The target is a nitrile hydratase alpha/thiocyanate hydrolase gamma domain-containing protein from Paenibacillaceae.

Target sequence: MSINQMHMNQIVQRAWEDATFKEKLLADPKAAIKELLGISIPDHIQLTTIEEKLNQYVLVLPPNPSEVVKDTPVAKKGVWH

Starting antibody Fv, numbered sequentially along each chain: VH: QVQLVQSGAEVKKPGSSVKVSCKASGGSIKNLLISWVRQAPGQGLEWMGWIYPASKLTNYAQKFQGRVIITADESSNTAYMELNSLKSEDTAVYYCAKTEIDLLDILFGNPLGYLDIWGQGTMVTVSS VL: DIVLTQTPLSLPVSLGDQASISCRSSQSLLDSRSSNSLHWYLQKPGQSPKLLIYKVSNRASGVPDRFSGSGSGTDFTLKISRVEAEDLGVYFCSQESDDGTITFGAGTKLELK

Co-folded model of the target and the binder:
Amino acid sequence: MSINQMHMNQIVQRAWEDATFKEKLLADPKAAIKELLGISIPDHIQLTTIEEKLNQYVLVLPPNPSEVVKDTPVAKKGVWH
Amino acid sequence: QVQLVQSGAEVKKPGSSVKVSCKASGGSIKNLLISWVRQAPGQGLEWMGWIYPASKLTNYAQKFQGRVIITADESSNTAYMELNSLKSEDTAVYYCAKTEIDLLDILFGNPLGYLDIWGQGTMVTVSS
Amino acid sequence: DIVLTQTPLSLPVSLGDQASISCRSSQSLLDSRSSNSLHWYLQKPGQSPKLLIYKVSNRASGVPDRFSGSGSGTDFTLKISRVEAEDLGVYFCSQESDDGTITFGAGTKLELK
Repeated sequence: MSINQMHMNQIVQRAWEDATFKEKLLADPKAAIKELLGISIPDHIQLTTIEEKLNQYVLVLPPNPSEVVKDTPVAKKGVWH
Repeated sequence: QVQLVQSGAEVKKPGSSVKVSCKASGGSIKNLLISWVRQAPGQGLEWMGWIYPASKLTNYAQKFQGRVIITADESSNTAYMELNSLKSEDTAVYYCAKTEIDLLDILFGNPLGYLDIWGQGTMVTVSS
Repeated sequence: DIVLTQTPLSLPVSLGDQASISCRSSQSLLDSRSSNSLHWYLQKPGQSPKLLIYKVSNRASGVPDRFSGSGSGTDFTLKISRVEAEDLGVYFCSQESDDGTITFGAGTKLELK
């Protein structure tokens, strides 16, 4: 299981076990994630939490591949000497 | 830039344990993914596992599951790898290395796996 | 586990030669986002490995542009357009699979003829 899957499982499991945490996660997901995992998500990132309910479906439209700016590589810390 | 400095060489007997340290400087280990990789003499690289100290998650290679313990101490900015029940085939140089983590990759990203800064290595010799 | 097979295991060269190193994966490395987690390291004699190329084709900081990586899926290549003495050593490819495990190729030793 990759690290992102492990983290997602922790968030979901805590939300199922703790209604106060679930309310916090829905209202302010960055603050909830920081409290649970110690991870700070940058201000320029928008994060939306949606609770799936019975007979409710969410259609997520990905960006058009022909219009997408490719992922910018993070500056790497390797040093060539 | 983060630098990783490891503890000194060790000579161990079969059946004993070793604990190698990896101290970070130039940044906190809290949000680094720290891997341990070993290299037996004249051989290639073998990944042992990683720790992400901020969430305290670990992942171990199947081969080492049950023998390896990877920990971190944020107050000393140091990661540790402990290998138990040593055998002669555990004779190797042990490296710690970090992965640069994009915070989005922690939740939504692709697999991580590149090790951008490596420690100097720690020789562990297991002999009777 | 995903197996990475490097060829050749030894690559004798003269300085100034072009060099090409292959890494083949036992399974496709394309993930659910059409990305490849395939990386290259150089280990010079007596040193720790150093990151050379990440995510197939991105050079690590300070890596000369004579190094290039390419490929997708199962077949990947590292090329050196003009070998210099500082390029000698062992080249390893590596990958991270969807289960979070990391594996390395056996290495390719770039050495003088």

The structures and effects on binding described here are computed estimates, plausible perhaps, but never measured.

Trial 1, heavy L33->V/heavy S55->R/heavy I106->R/light D98->Y, is predicted to be severely damaging. In the starting design, heavy S55 and I106 both rest against target H7 and hydrogen-bond to it, the latter through its backbone. Two long, charged arginines may crowd this histidine, but the variant has no reliable pose to confirm that.

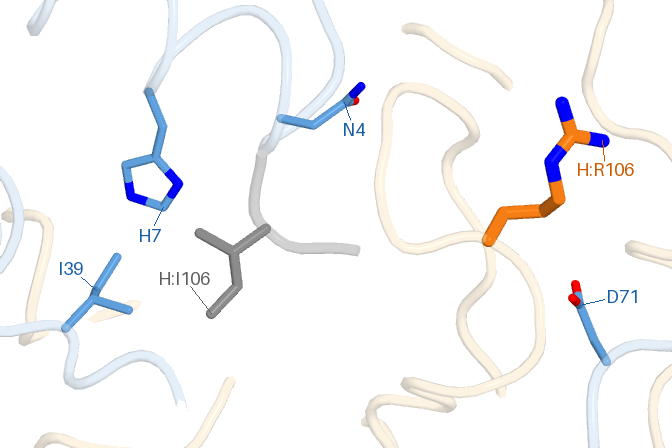
Heavy I106->R laid onto the earlier pose near target N4, H7 and I39, with the old side chain gray, the new one orange and target residues blue. Throughout, dashed lines are the polar contacts of just the one model drawn; the text counts only contacts that most of the models share.

Trial 2, heavy L33->N/light D99->V, scores below the start, which remains the working design. Heavy L33 only grazes target I3, and light D99 shares a backbone-to-backbone hydrogen bond with target M1. Valine could in principle keep such a bond, and with the new pose uncertain, the cause stays open.

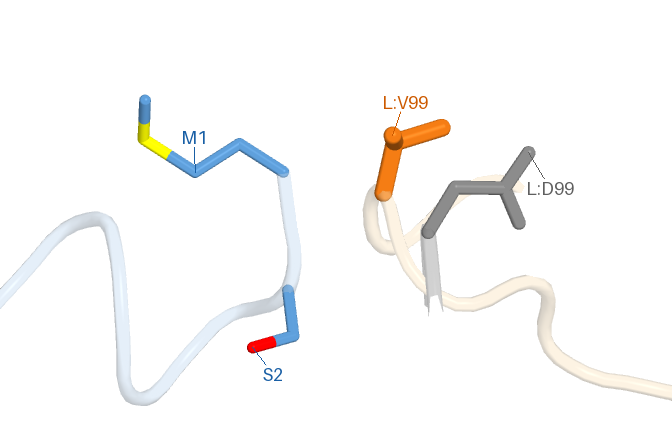
Light D99->V beside target M1 and S2.

Trial 3, heavy D116->T/light G100->F, is a predicted loss. Both original residues are peripheral, heavy D116 brushing target G78 and light G100 brushing target M1 and S2. A phenyl ring may not fit where glycine sat, though the variant cannot be placed with confidence.

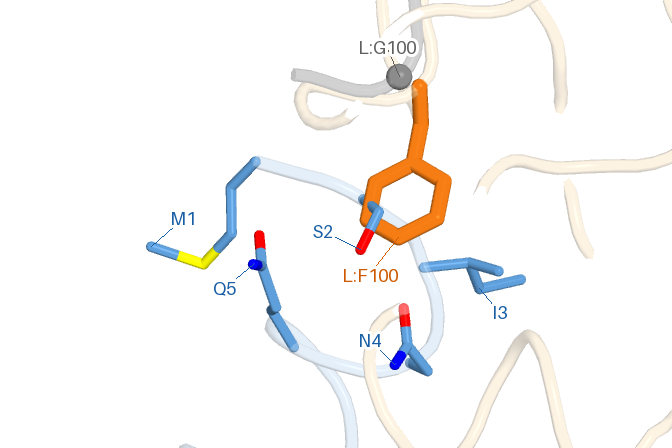
Light G100->F laid onto the earlier pose, with target M1 through Q5.

Trial 4, heavy I106->L/heavy L107->R, is expected to reduce affinity sharply. Heavy L107 lies against target H7, I33 and I41, a largely nonpolar patch with little to offset a buried charge. Arginine is therefore a likelier culprit than the conservative change next to it, but no dependable pose emerges.

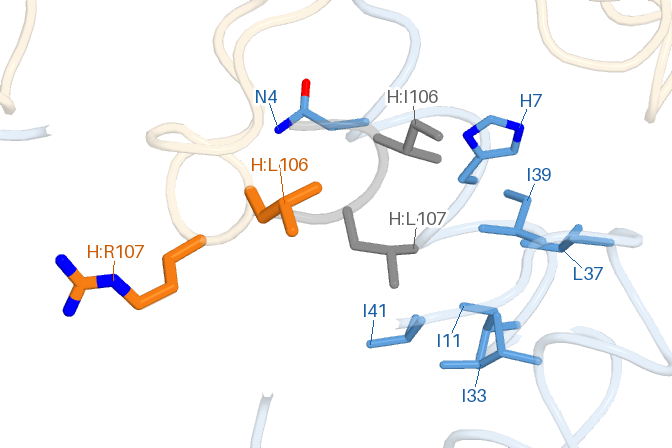
Heavy I106->L/heavy L107->R laid onto the earlier pose near target H7, I33, I39 and I41.

Trial 5, heavy L103->D/light G100->N, is predicted to be advantageous. Heavy L103 leaned on target P42; in a shifted pose, the aspartate meets target I39 and S40 and hydrogen-bonds to the S40 backbone. Light N100 contacts target S2 and I3 and bonds to the I3 backbone, which glycine did not. Short polar side chains seem to suit these accessible backbone groups. Either substitution could be responsible, and both enter the working design.

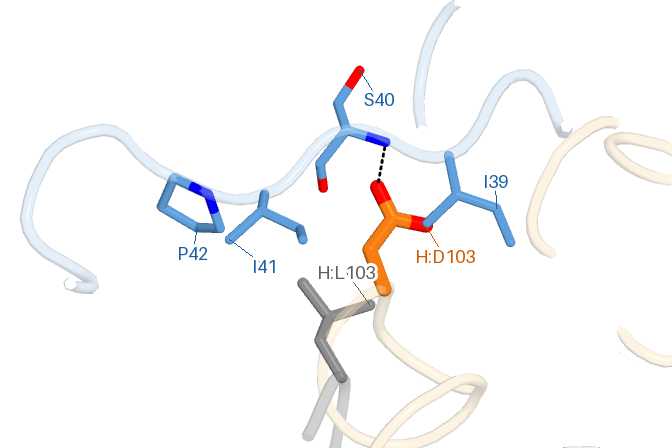
Heavy L103->D with target I39, S40, I41 and P42.

Trial 6, heavy K30->N/heavy I106->L/heavy G109->Y/heavy N110->E, scores below the working design. The backbone of heavy G109 bonds to target N4, and tyrosine may disfavor a loop shape that glycine adopts easily. With four substitutions and an uncertain pose, this is only one possibility.

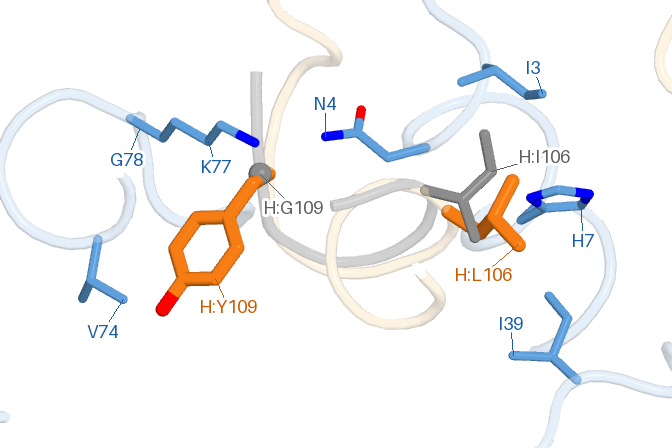
Heavy I106->L/heavy G109->Y near target I3, N4, H7 and I39.

Trial 7, heavy L33->N/heavy S55->H/heavy G109->S/light R33->A, brings a large predicted loss. It alters three hydrogen-bonding residues: heavy S55, heavy G109 and light R33, which pair with target H7, N4 and S2 respectively. Alanine cannot replace arginine's polar side chain, and histidine needs more room than serine, but the new geometry is too doubtful to assign blame.

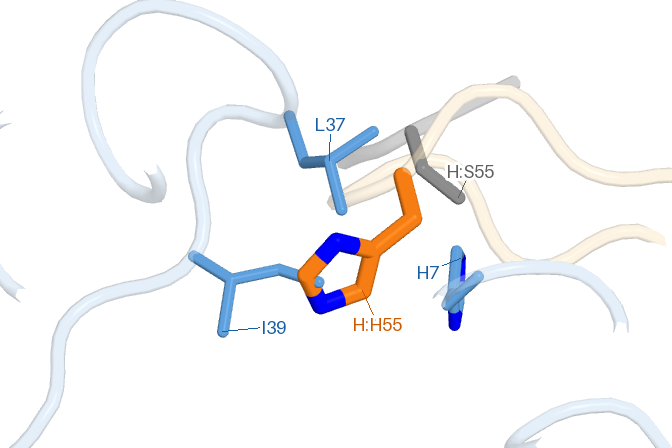
Heavy S55->H laid onto the earlier pose near target H7, L37 and I39.

Trial 8, heavy F108->V/light D98->I, is expected to reduce affinity. Heavy F108 reaches target I41 and L47, while light D98 only skims target S2. Valine is hydrophobic too, but may be too short to span that distance; there is no trustworthy pose to check.

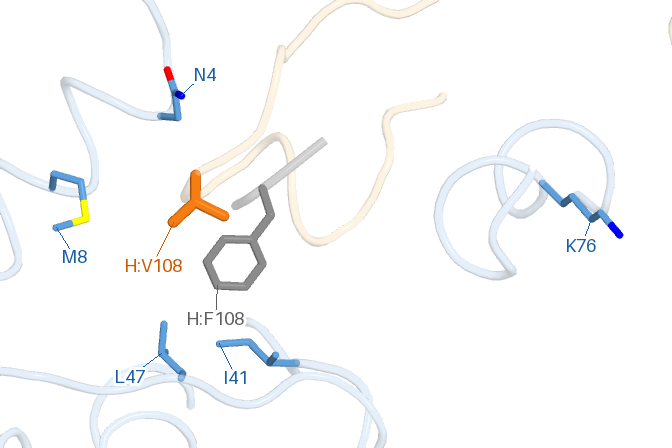
Heavy F108->V with target M8, I41 and L47.

Trial 9, heavy I106->L/heavy N110->G, is a predicted gain and is carried forward. Leucine keeps isoleucine's contacts with target I3, H7 and I39, including the backbone bond to H7, and heavy position 110 has no lasting contact either way. The differences lie elsewhere. Heavy L107 trades target H7 for I33, heavy L112 reaches target I3, and the heavy S55 backbone bonds to target Q10, while heavy Y52 loses target I39 and heavy G109 its bond to target N4. Glycine's flexibility may let CDR-H3 settle differently.

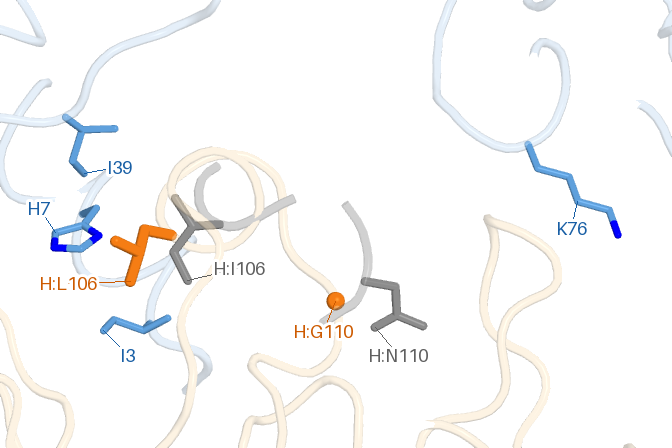
Heavy I106->L/heavy N110->G with target I3, H7 and I39.

Trial 10, heavy L106->N/heavy F108->W/light D98->T/light N100->L, scores far below the working design. A polar amide replaces the leucine lying against target I3 and I39, while light position 100 gives up an amide suited to the target I3 backbone. The ring facing target L47 also grows. Each could be a mismatch, though the pose is unresolved.

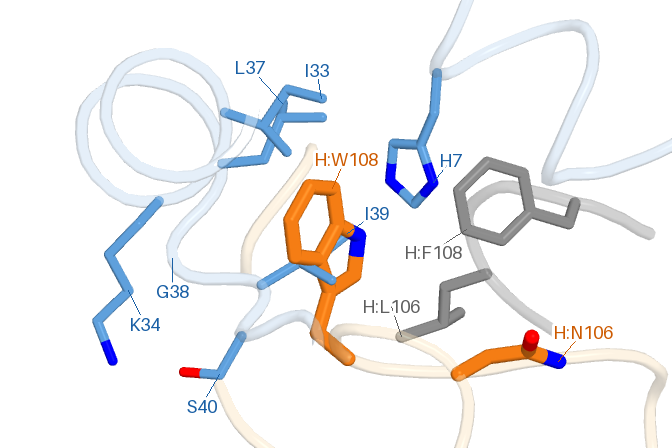
Heavy F108->W/heavy L106->N laid onto the earlier pose near target H7, I33, L37 and I39.

Trial 11, heavy L57->V/light S35->E, is expected to enhance affinity, and both substitutions are kept. Valine retains leucine's contacts with target M6 and H7 and adds I3, suggesting that a compact, branched side chain fits this helix face well. Light position 35 makes no steady contact before or after, so any contribution from it is unexplained.

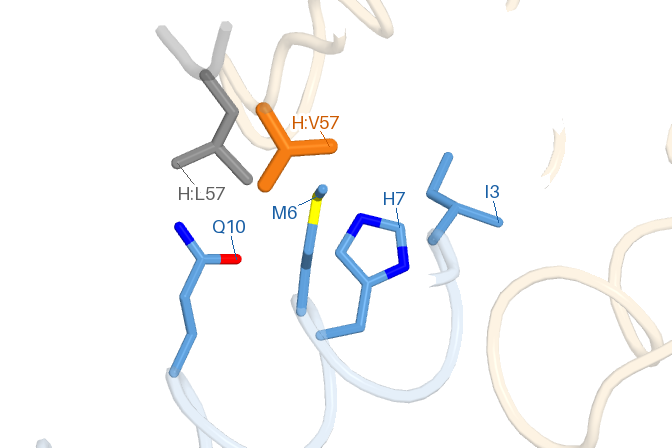
Heavy L57->V with target I3, M6, H7 and Q10.

Trial 12, heavy D103->G/heavy F108->Y, is predicted to be strongly damaging. Heavy D103 by now only brushes target I39 and S40, and glycine is similarly marginal. Tyrosine keeps target L47 and exchanges W80 for M8. Heavy Y52 gains a bond to the target G38 backbone, but heavy Y52, V57 and L104 lose their packing against target I3, H7 and P42 respectively. This scattered loosening may matter more than the local changes.

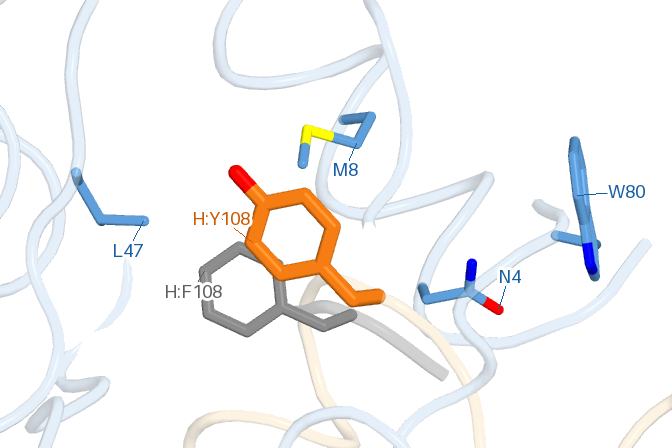
Heavy F108->Y with target N4, M8, L47 and W80.

Trial 13, heavy S55->Y/heavy L112->F, gives a predicted loss. The tyrosine contacts target M6, H7 and Q10 and hydrogen-bonds to the last two, and heavy D103 and F108 gain contacts as well. However, the pose shifts: heavy positions 106 and 112 lose their hold on target I3, heavy V57 leaves target H7, and light N100 stops packing against target S2. The larger rings seem to make new contacts at the expense of the surrounding fit.

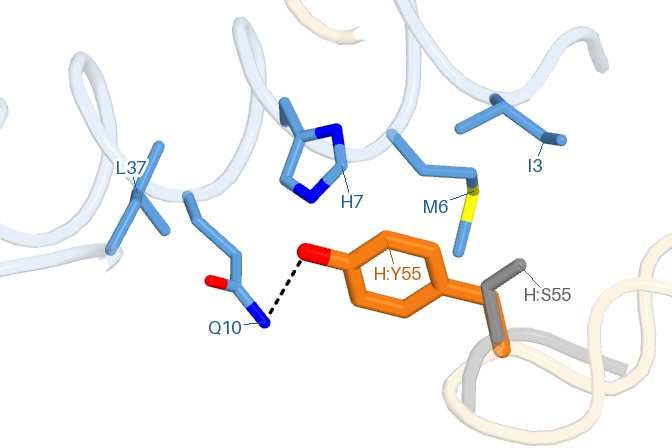
Heavy S55->Y near target M6, H7 and Q10, with the old binder laid onto the new pose.

Trial 14, heavy L106->I/light D99->S, scores below the working design. Both positions keep their partners: target I3, H7 and I39 for the first, and target M1 for the second. Heavy L104 loses target P42 while heavy F108 picks up target G78, small differences that do not clearly explain the result.

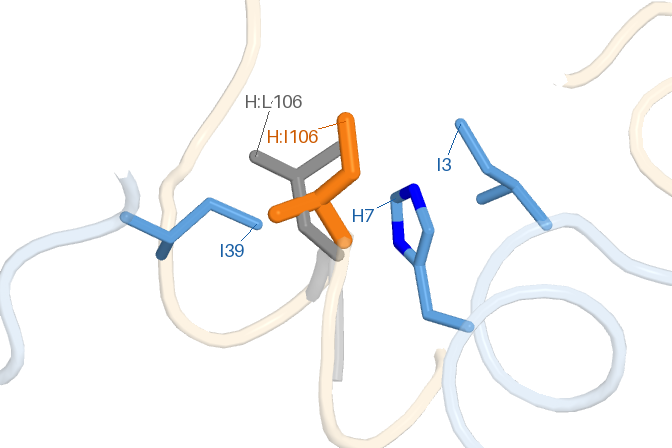
Heavy L106->I with target I3, H7 and I39.

Trial 15, heavy Y52->F/heavy T99->H/heavy P111->N/light V56->I, scores above the working design and replaces it. Of these positions, only heavy 52 steadily touches the target. Its ring stays on target H7 and exchanges I3 for I39, while heavy L106 stops packing against H7. Removing the hydroxyl may suit these nonpolar surroundings, but the other substitutions could equally act through loop shape.

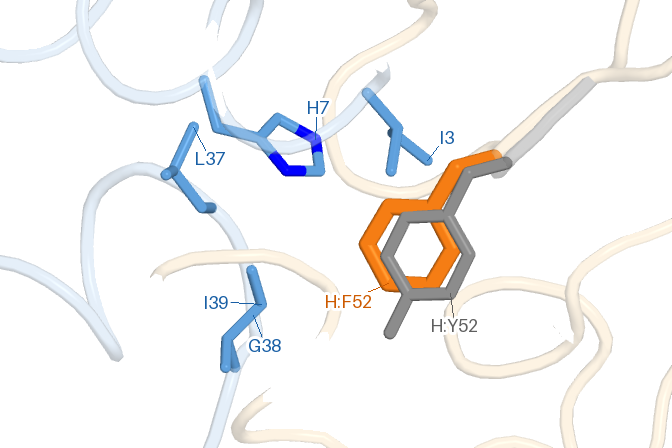
Heavy Y52->F with target I3, H7, G38 and I39.

Trial 16, heavy L107->R/light N100->E, is expected to reduce affinity greatly. Heavy L107 sits among target I33, I39 and I41, so arginine again brings charge to a hydrophobic cluster. Glutamate is longer than asparagine and lacks its amide donor, which may cost the bond to the target I3 backbone. Both are inferences, since no reliable pose results.

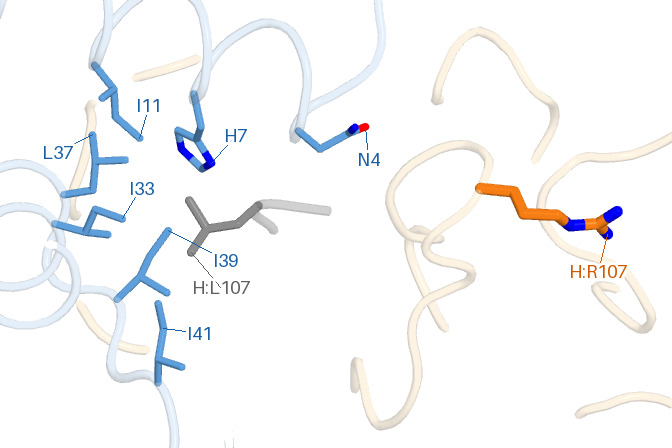
Heavy L107->R laid onto the earlier pose near target I33, I39 and I41.

Trial 17, heavy S55->R/light D99->E, is a large predicted loss. Arginine still bonds to target H7 and reaches the target L37 backbone, but the bond to target Q10 disappears and the pose shifts. Although heavy L106 regains packing with target H7, heavy F52 loses target H7 and I39, and heavy V57 loses target I3. Light E99 has no steady contact where aspartate had faint ones. As with tyrosine, bulk at heavy position 55 appears to displace its neighbors.

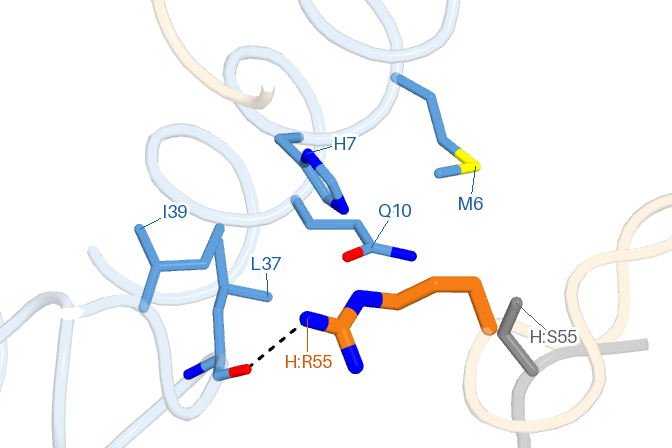
Heavy S55->R near target M6, H7 and L37, with the old binder laid onto the new pose.

The best design overall comes from trial 15. It scores far above the start, has a confidently predicted interface, and carries heavy Y52->F/L57->V/T99->H/L103->D/I106->L/N110->G/P111->N and light S35->E/V56->I/G100->N.

Final sequence: VH: QVQLVQSGAEVKKPGSSVKVSCKASGGSIKNLLISWVRQAPGQGLEWMGWIFPASKVTNYAQKFQGRVIITADESSNTAYMELNSLKSEDTAVYYCAKHEIDDLDLLFGGNLGYLDIWGQGTMVTVSS VL: DIVLTQTPLSLPVSLGDQASISCRSSQSLLDSRSENSLHWYLQKPGQSPKLLIYKISNRASGVPDRFSGSGSGTDFTLKISRVEAEDLGVYFCSQESDDNTITFGAGTKLELK

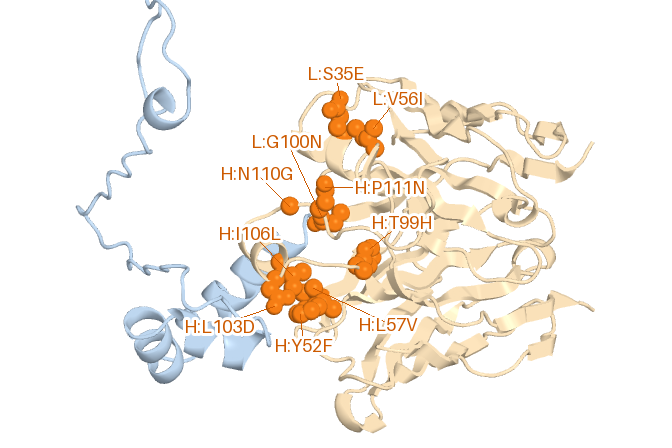
The whole final complex, with the target pale blue, the binder pale orange and side chains that differ from the start as orange spheres.

The predictions favor a binder that covers the target helix face bearing I3, M6 and H7 together with the hydrophobic residues from target I33 to L47. CDR-H2 serves the helix with aromatic heavy W50 and F52, compact V57, N59 against target M6, and a small S55 that bonds to target H7 and Q10. CDR-H3 supplies nonpolar side chains: heavy L106 bridges target I3 and I39 while its backbone bonds to target H7, heavy L104 and L107 cover target I33, I39, I41, P42 and I45, and heavy F108 meets target L47. At the edges, short polar residues are favored, with heavy D103 beside target I39 and light N100 bonding to the target I3 backbone.

The predictions disfavor bulk at heavy 55, charged or polar side chains at heavy 106 and 107, valine, tyrosine or tryptophan at heavy 108, and large hydrophobic or acidic residues at light 100. Because every trial combines substitutions, these preferences are inferred from patterns, and a new contact is best judged by what happens to the packing around it.